How a nanobody loop met PqqD, one variant at a time

The target was the pyrroloquinoline quinone biosynthesis peptide chaperone PqqD from Actinomycetes, and the binder was a nanobody.

Target sequence: MVSQASVPRLRPGVRLTRDPARGELALLPEGVVVLNDTAAAVLARCDGASTVAEIVARLAAEYDDVCAADVTELLDRLARRRVVALDG

Starting binder sequence: EVQLVESGGGTVQPGGSLRLSCEVSGTISNLVSLGWDRQAPGKQRELVATIWVSGRTSYADSVKGRFAISRDKDKNTVYLEMNNLKPEDTAVYYCDVLDSGGSPHVAILSWGQGTQVTVSS

Everything I describe here, structures and binding outcomes alike, was computed, and none of it was measured at the bench. Residues are numbered sequentially along each chain as shown.

The first variant carried Ser103→His and Ile108→Gln, both in the binder's third hypervariable loop, CDR3. It was predicted to bind the target far worse, so the starting design stayed the current lead. In that lead, Ser103 rested against the target's Arg77, and Ile108 lay against the target's Val33 and Arg81. The model of the variant gave no reliable placement for either new side chain. One possible reason is that polar Gln suited the greasy surface of Val33 less well than Ile, but the two substitutions were not separated.

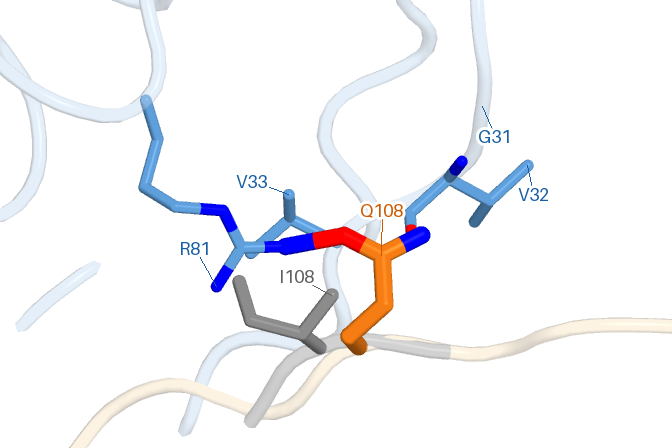
Close-up of Ile108→Gln with the target's Gly31, Val32, Val33 and Arg81; the old side chain is gray, the new one orange and the target's residues blue. In every panel, a dashed line is a polar contact in that particular model; only those that persist from model to model count as bonds in the text.

The second variant combined Gly101→Ala, Ser103→Asn and Ile108→Leu, all in CDR3. With these three in place, the binder was expected to bind far worse, and the current lead was kept. Gly101 had used its backbone to hydrogen-bond the target's Arg77, which Ser103 also touched, while Ile108 covered Val33 and Arg81. None of these contacts could be placed with confidence in the variant. Leu is as greasy as Ile and much the same size, so simple chemistry doesn't explain the result.

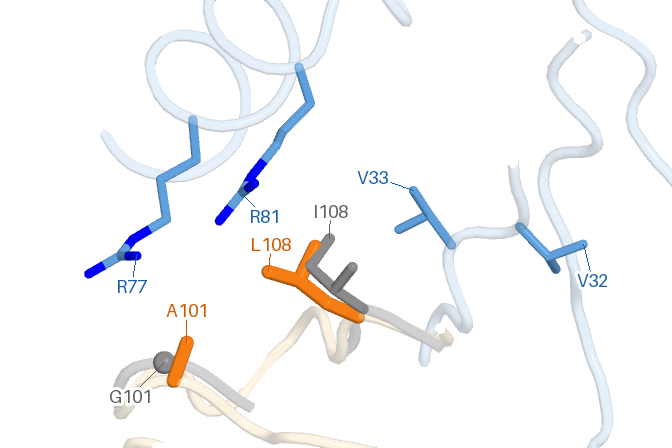
Close-up of Ile108→Leu and Gly101→Ala with the target's Val32, Val33, Arg77 and Arg81.

The third variant brought Leu98→Ile, His105→Gly and Val106→Phe. Provided these were present, the binder's hold was predicted to loosen greatly, and the lead did not change. Before the change, Leu98 sat on the target's Val34 and Val106 on its Val33. His105 did more: it paired backbone to backbone with the target's Asn36, added a further hydrogen bond there, and lay against Asn36 and Thr38. Gly has no side chain to cover those two residues, which may have contributed. The variant's own contacts were too uncertain to read.

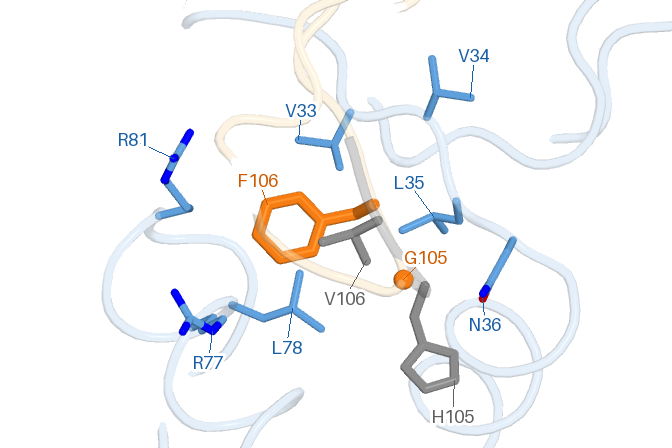
Close-up of Val106→Phe and His105→Gly with the target's Val33, Val34, Leu35, Asn36, Arg77, Leu78 and Arg81.

The fourth variant held Leu98→Val, Pro104→Thr, Val106→Tyr and Ala107→Met. Its interaction with the target was predicted to suffer, plainly though not drastically, and the current lead stood. This time the contacts could be read, and several looked like gains. Tyr106 spread from Val33 onto the target's Leu35, Arg77, Leu78 and Arg81, with a hydrogen bond to Arg81. Met107 kept the backbone pairing with Val34 and added side-chain contact. Thr104 kept the backbone hydrogen bond to Asn36. Against that, Val98 lost Leu98's contact with Val34, Ser103 came away from Arg77, and His105 came away from Thr38. Those losses may have outweighed the gains, but the contacts alone don't settle it.

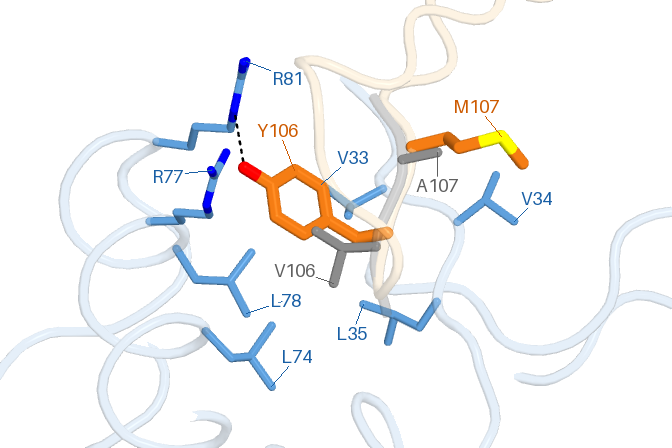
Close-up of Val106→Tyr and Ala107→Met with the target's Val33, Val34, Leu35, Leu74, Arg77, Leu78 and Arg81.

The fifth variant had Leu98→Phe, Ser100→Asn and Gly101→Gln. Verdict: a large predicted loss, with the lead unchanged. Leu98 had covered the target's Val34, Gly101 had offered its backbone to Arg77, and Ser100 had made no steady contact at all. The modelled complex was not dependable enough to show what replaced them, so the contacts leave the cause open.

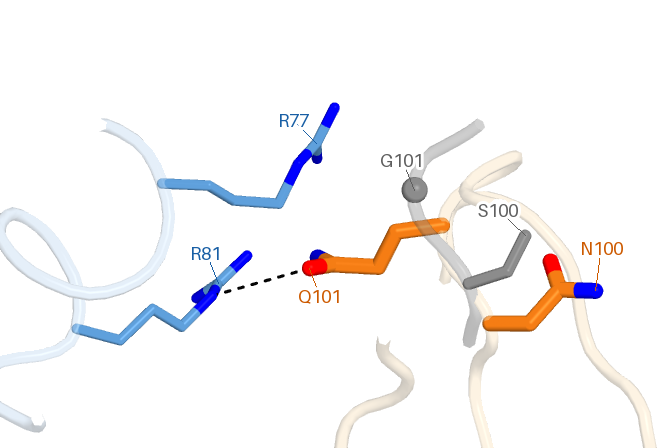
Close-up of Gly101→Gln and Ser100→Asn with the target's Arg77 and Arg81.

The sixth variant stayed at the tip of the loop, with Ser100→Gln, Gly101→Asn and Gly102→Ala. This variant, too, was computed to bind far worse, and it was dropped. Only Gly101 had made a firm contact in the lead, its backbone hydrogen bond to the target's Arg77; Gly102 merely grazed that same arginine. Replacing two glycines makes a loop less flexible, which may have mattered here, though no contact in the uncertain model confirms it.

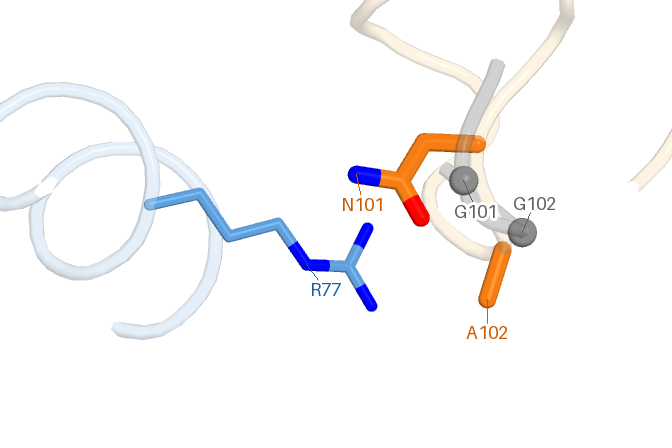
Close-up of Gly101→Asn and Gly102→Ala with the target's Arg77.

The seventh variant paired Asp96→Gly with Ser100→Val. Given both, the binder was likely to bind the target far worse, according to the prediction, and the lead was retained. Asp96, near the start of CDR3, had formed a salt bridge with the target's Arg22. Gly carries no charge and cannot make one, a plausible part of the loss. Ser100 had no steady partner to lose, and neither new residue could be placed reliably.

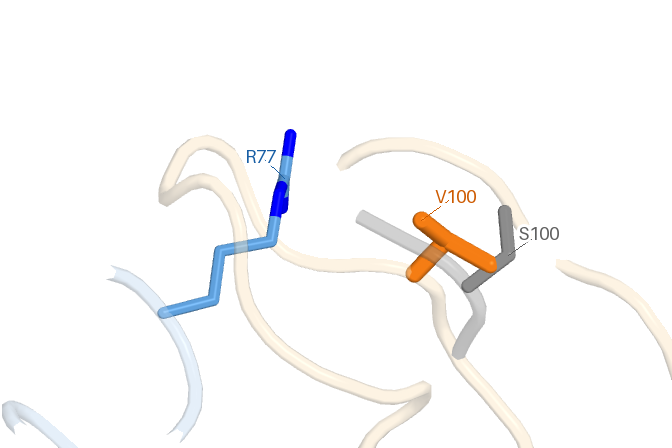
Close-up of Ser100→Val near the target's Arg77, with the variant laid onto the earlier design's pose.

The eighth variant contained Ser103→Asn, Ala107→Gly and Ile108→Trp. With these present, the binder's hold was predicted to tighten, and this variant became the current lead. Asn103 kept its contact with the target's Arg77 and gained a hydrogen bond to Glu73. Gly107 preserved the backbone pairing with Val34. Trp108 still covered Val33 and Arg81 and now reached Leu78 and Val83 as well. The larger, greasy Trp probably helped by covering more surface, but the three changes were tested only together.

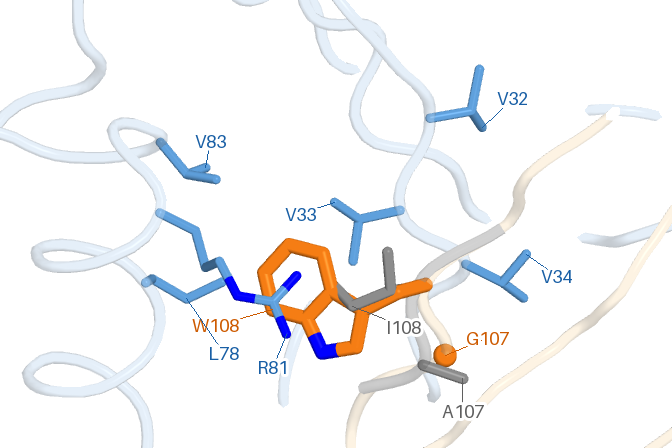
Close-up of Ile108→Trp and Ala107→Gly with the target's Val32, Val33, Val34, Leu78, Arg81 and Val83.

The ninth variant added His105→Trp and Val106→Phe to that new lead. The interaction was predicted to benefit, and the lead moved forward again. Trp105 kept the backbone pairing with the target's Asn36 but gave up His105's other hydrogen bonds, to Asn36 and Asp70. In return it lay across Asn36, Thr38, Asp70, Glu73, Leu74 and Arg77. Phe106 extended from Val33 over Leu35, Leu74, Arg77, Leu78 and Arg81. Trp108 shifted too, leaving Leu78 and Val83 for Leu28, Glu30 and Gly31. My inference is that two larger aromatic side chains covered this partly greasy surface better, without saying which contributed more.

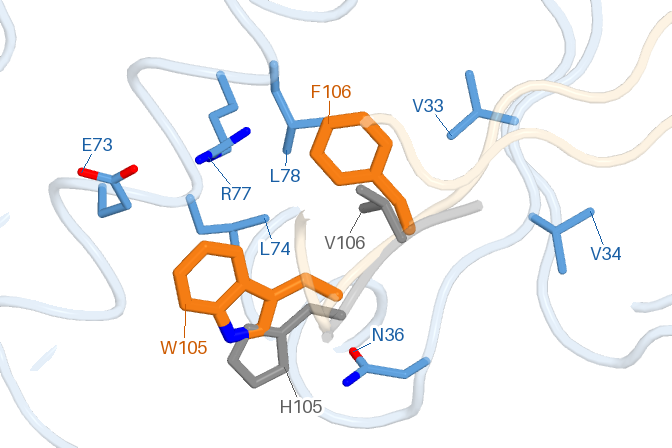
Close-up of His105→Trp and Val106→Phe with the target's Val33, Val34, Asn36, Glu73, Leu74, Arg77 and Leu78.

The tenth variant put Leu98→Phe, Gly101→Asn, Pro104→Gly and Leu109→Val into the improved design. Verdict: a large loss, by prediction, and the lead held its place. Leu109 had covered the target's Arg22, Val32 and Val34 while pairing backbone to backbone with Val32. Leu98 had covered Val34, Pro104's backbone had bonded to Asn36, and Gly101 had only grazed Arg77. Val is smaller than Leu and may have filled position 109 less well, but with four changes and no trustworthy placement, that is only one candidate.

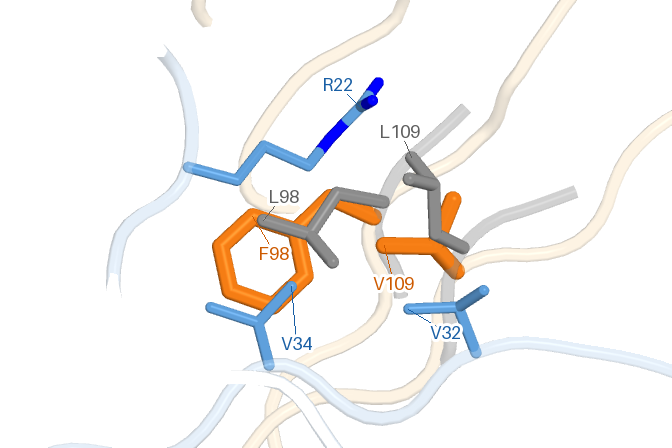
Close-up of Leu109→Val and Leu98→Phe with the target's Arg22, Val32 and Val34.

The eleventh variant introduced Asp96→Glu, Leu98→Tyr, Trp105→Tyr and Leu109→Tyr. It was predicted to bind far worse and was not carried forward. Glu keeps the negative charge that Asp96 had set against the target's Arg22, so loss of charge cannot be the explanation. Trp105 had covered a broad patch from Asn36 to Arg77, and the smaller Tyr may have covered less of it. Leu98 and Leu109, which had both touched Val34, changed at the same time, and the model placed none of the replacements securely.

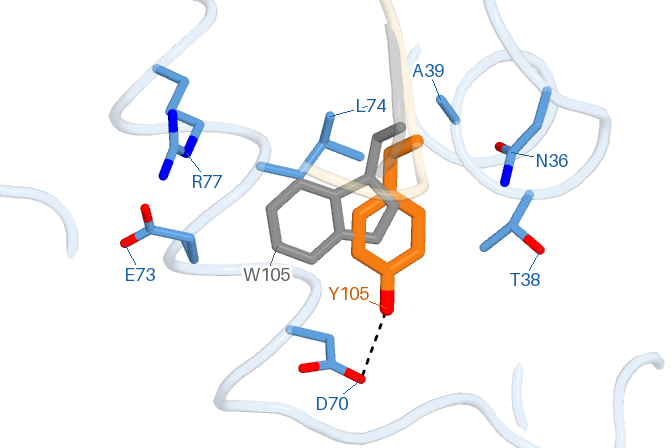
Close-up of Trp105→Tyr with the target's Asn36, Thr38, Ala39, Asp70, Glu73, Leu74 and Arg77.

The twelfth variant carried Pro104→Glu, Gly107→Leu and Leu109→Gln. Given these, the binder was expected to bind the target far worse, and the current lead remained. All three positions had made backbone hydrogen bonds: Pro104 to the target's Asn36, Gly107 with Val34, and Leu109 with Val32. Leu109's side chain had also covered Val32 and Val34, where polar Gln is a poorer chemical match. That may be part of the story, though the variant's contacts were too unsure to test it.

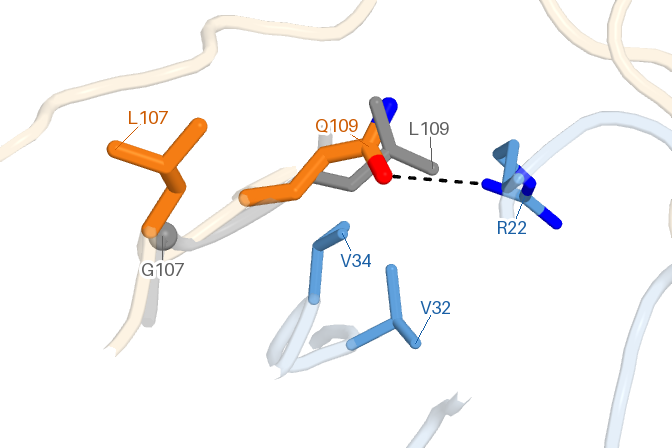
Close-up of Leu109→Gln and Gly107→Leu with the target's Arg22, Val32 and Val34.

The thirteenth variant combined Asp96→Asn, Phe106→Tyr, Gly107→Gln and Leu109→Arg. With them present, the hold was predicted to loosen severely, so the lead was unchanged. Asp96 had bridged to the target's Arg22, and Leu109 had lain against that same residue. Putting a positively charged Arg at 109 beside Arg22 invites repulsion, a reasonable suspect. Phe106's broad greasy contact and Gly107's pairing with Val34 were disturbed in the same step, and no new contact was reliable.

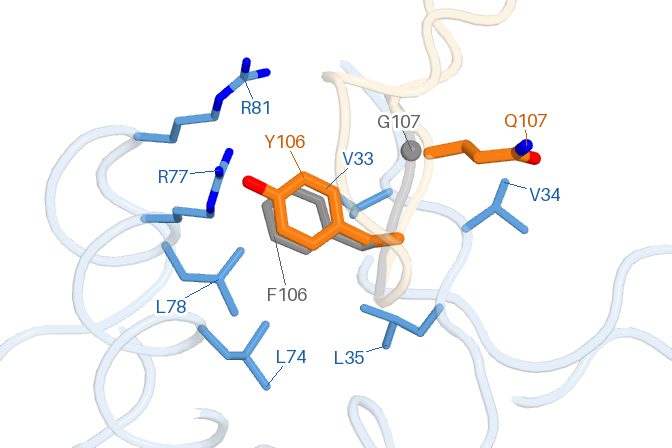
Close-up of Phe106→Tyr and Gly107→Gln with the target's Val33, Val34, Leu35, Leu74, Arg77, Leu78 and Arg81.

The fourteenth variant had Asp96→Thr, Leu98→Phe, Asn103→Ile and Gly107→Gln. The interaction was predicted to suffer badly, and the variant was set aside. Thr, being uncharged, could not replace Asp96's salt bridge with the target's Arg22, which may have contributed. Leu98 had touched Val34, Asn103 had touched Arg77, and Gly107 had paired with Val34. Their replacements had no dependable positions, so the blame can't be divided.

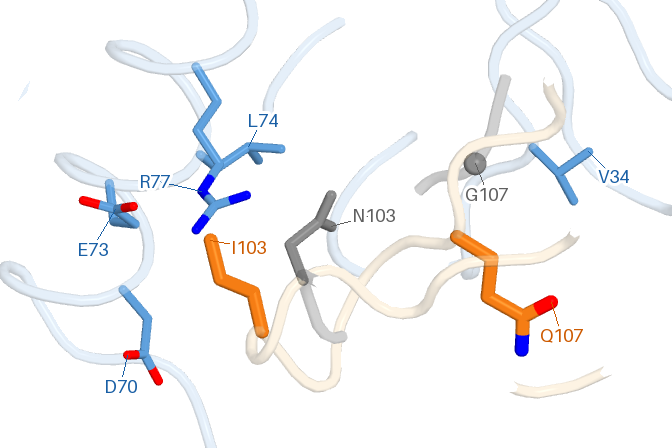
Close-up of Gly107→Gln and Asn103→Ile with the target's Val34, Asp70, Glu73, Leu74 and Arg77.

The fifteenth variant contained Leu98→Ile, Asn103→Ser, Trp105→His and Gly107→Ala. Verdict: another large predicted loss, and the lead stayed. Here the contacts were readable. His105 regained a hydrogen bond to the target's Asn36 but no longer covered Thr38, Asp70, Glu73, Leu74 or Arg77. The smaller side chain at 105 is a likely contributor. Ser103 only grazed Arg77, Ile98 lost Val34, and the unchanged Trp108 drew away from Glu30 and Gly31. Ala107 still paired with Val34.

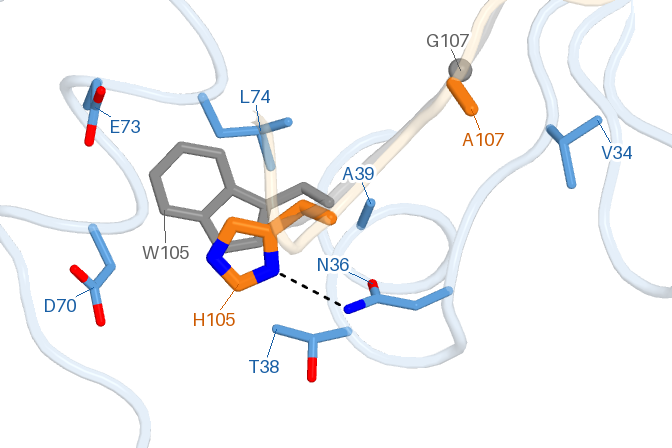
Close-up of Trp105→His and Gly107→Ala with the target's Val34, Asn36, Thr38, Ala39, Asp70, Glu73 and Leu74.

The sixteenth variant brought Asp96→Asn, Leu98→Ile, Gly101→Tyr and Trp108→Ile. It was computed to bind better and became the new lead. Asn96 gave up the salt bridge with the target's Arg22, and Ile98 had only a light touch on Val34. Tyr101, however, made a backbone hydrogen bond to Arg77 and laid its side chain against Arg81. Ile108 gave up Leu28, Glu30 and Gly31, kept Val33 and regained Arg81. The added aromatic contact from Tyr101 may have helped offset the losses, but the contacts don't isolate the source of the gain.

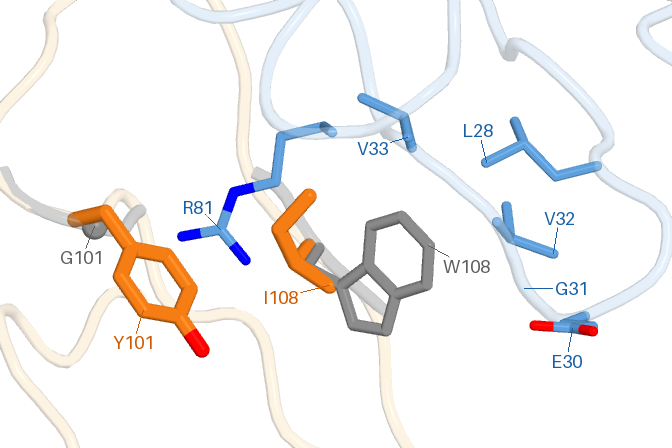
Close-up of Trp108→Ile and Gly101→Tyr with the target's Leu28, Glu30, Gly31, Val32, Val33 and Arg81.

That was the last variant, and it was the best overall, predicted to bind far better than the starting design.

Final binder sequence: EVQLVESGGGTVQPGGSLRLSCEVSGTISNLVSLGWDRQAPGKQRELVATIWVSGRTSYADSVKGRFAISRDKDKNTVYLEMNNLKPEDTAVYYCNVIDSYGNPWFGILSWGQGTQVTVSS

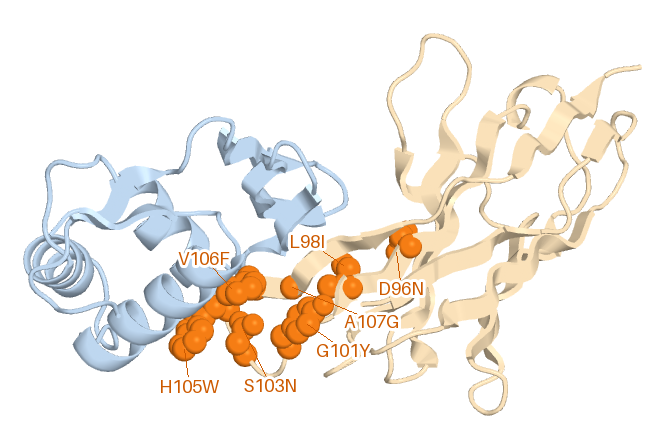
The whole final complex, with the target pale blue, the binder pale orange, and the side chains that differ from the start shown as orange spheres.

So what does this target want from a binder? The predictions favor a CDR3 that runs along the target's Val32 to Asn36 stretch, pairing through the backbone at 105, 107 and 109, while its side chains cover the neighboring valines, leucines and arginines. At 105 they favor Trp, since designs that went back to His or on to Tyr fared worse, always with other changes. At 106 they favor Phe, although it also appeared in one losing combination; Tyr appeared only in losing ones. Position 108 wants a greasy side chain: Ile and Trp both featured in improved designs, while Gln and Leu did not.

Small Gly looks best at 107, and Leu at 109, where every replacement tried came in a losing group. Keeping Pro104 is the cautious choice for the same reason. Tyr101 and Asn103 have support, but only as parts of combinations. Positions 96 and 98 are less clear: Asn96 and Ile98 each appeared in both losing and winning company, so the salt bridge from Asp96 seems dispensable in the right setting. The framework residues Asp37, which bridges to the target's Arg22, and Leu47 and Trp111, which add greasy contact, were never varied; keeping them is sensible but untested. What the predictions advise against is a polar or charged side chain at 109, a bulky one at 107, and a smaller one in place of Trp105.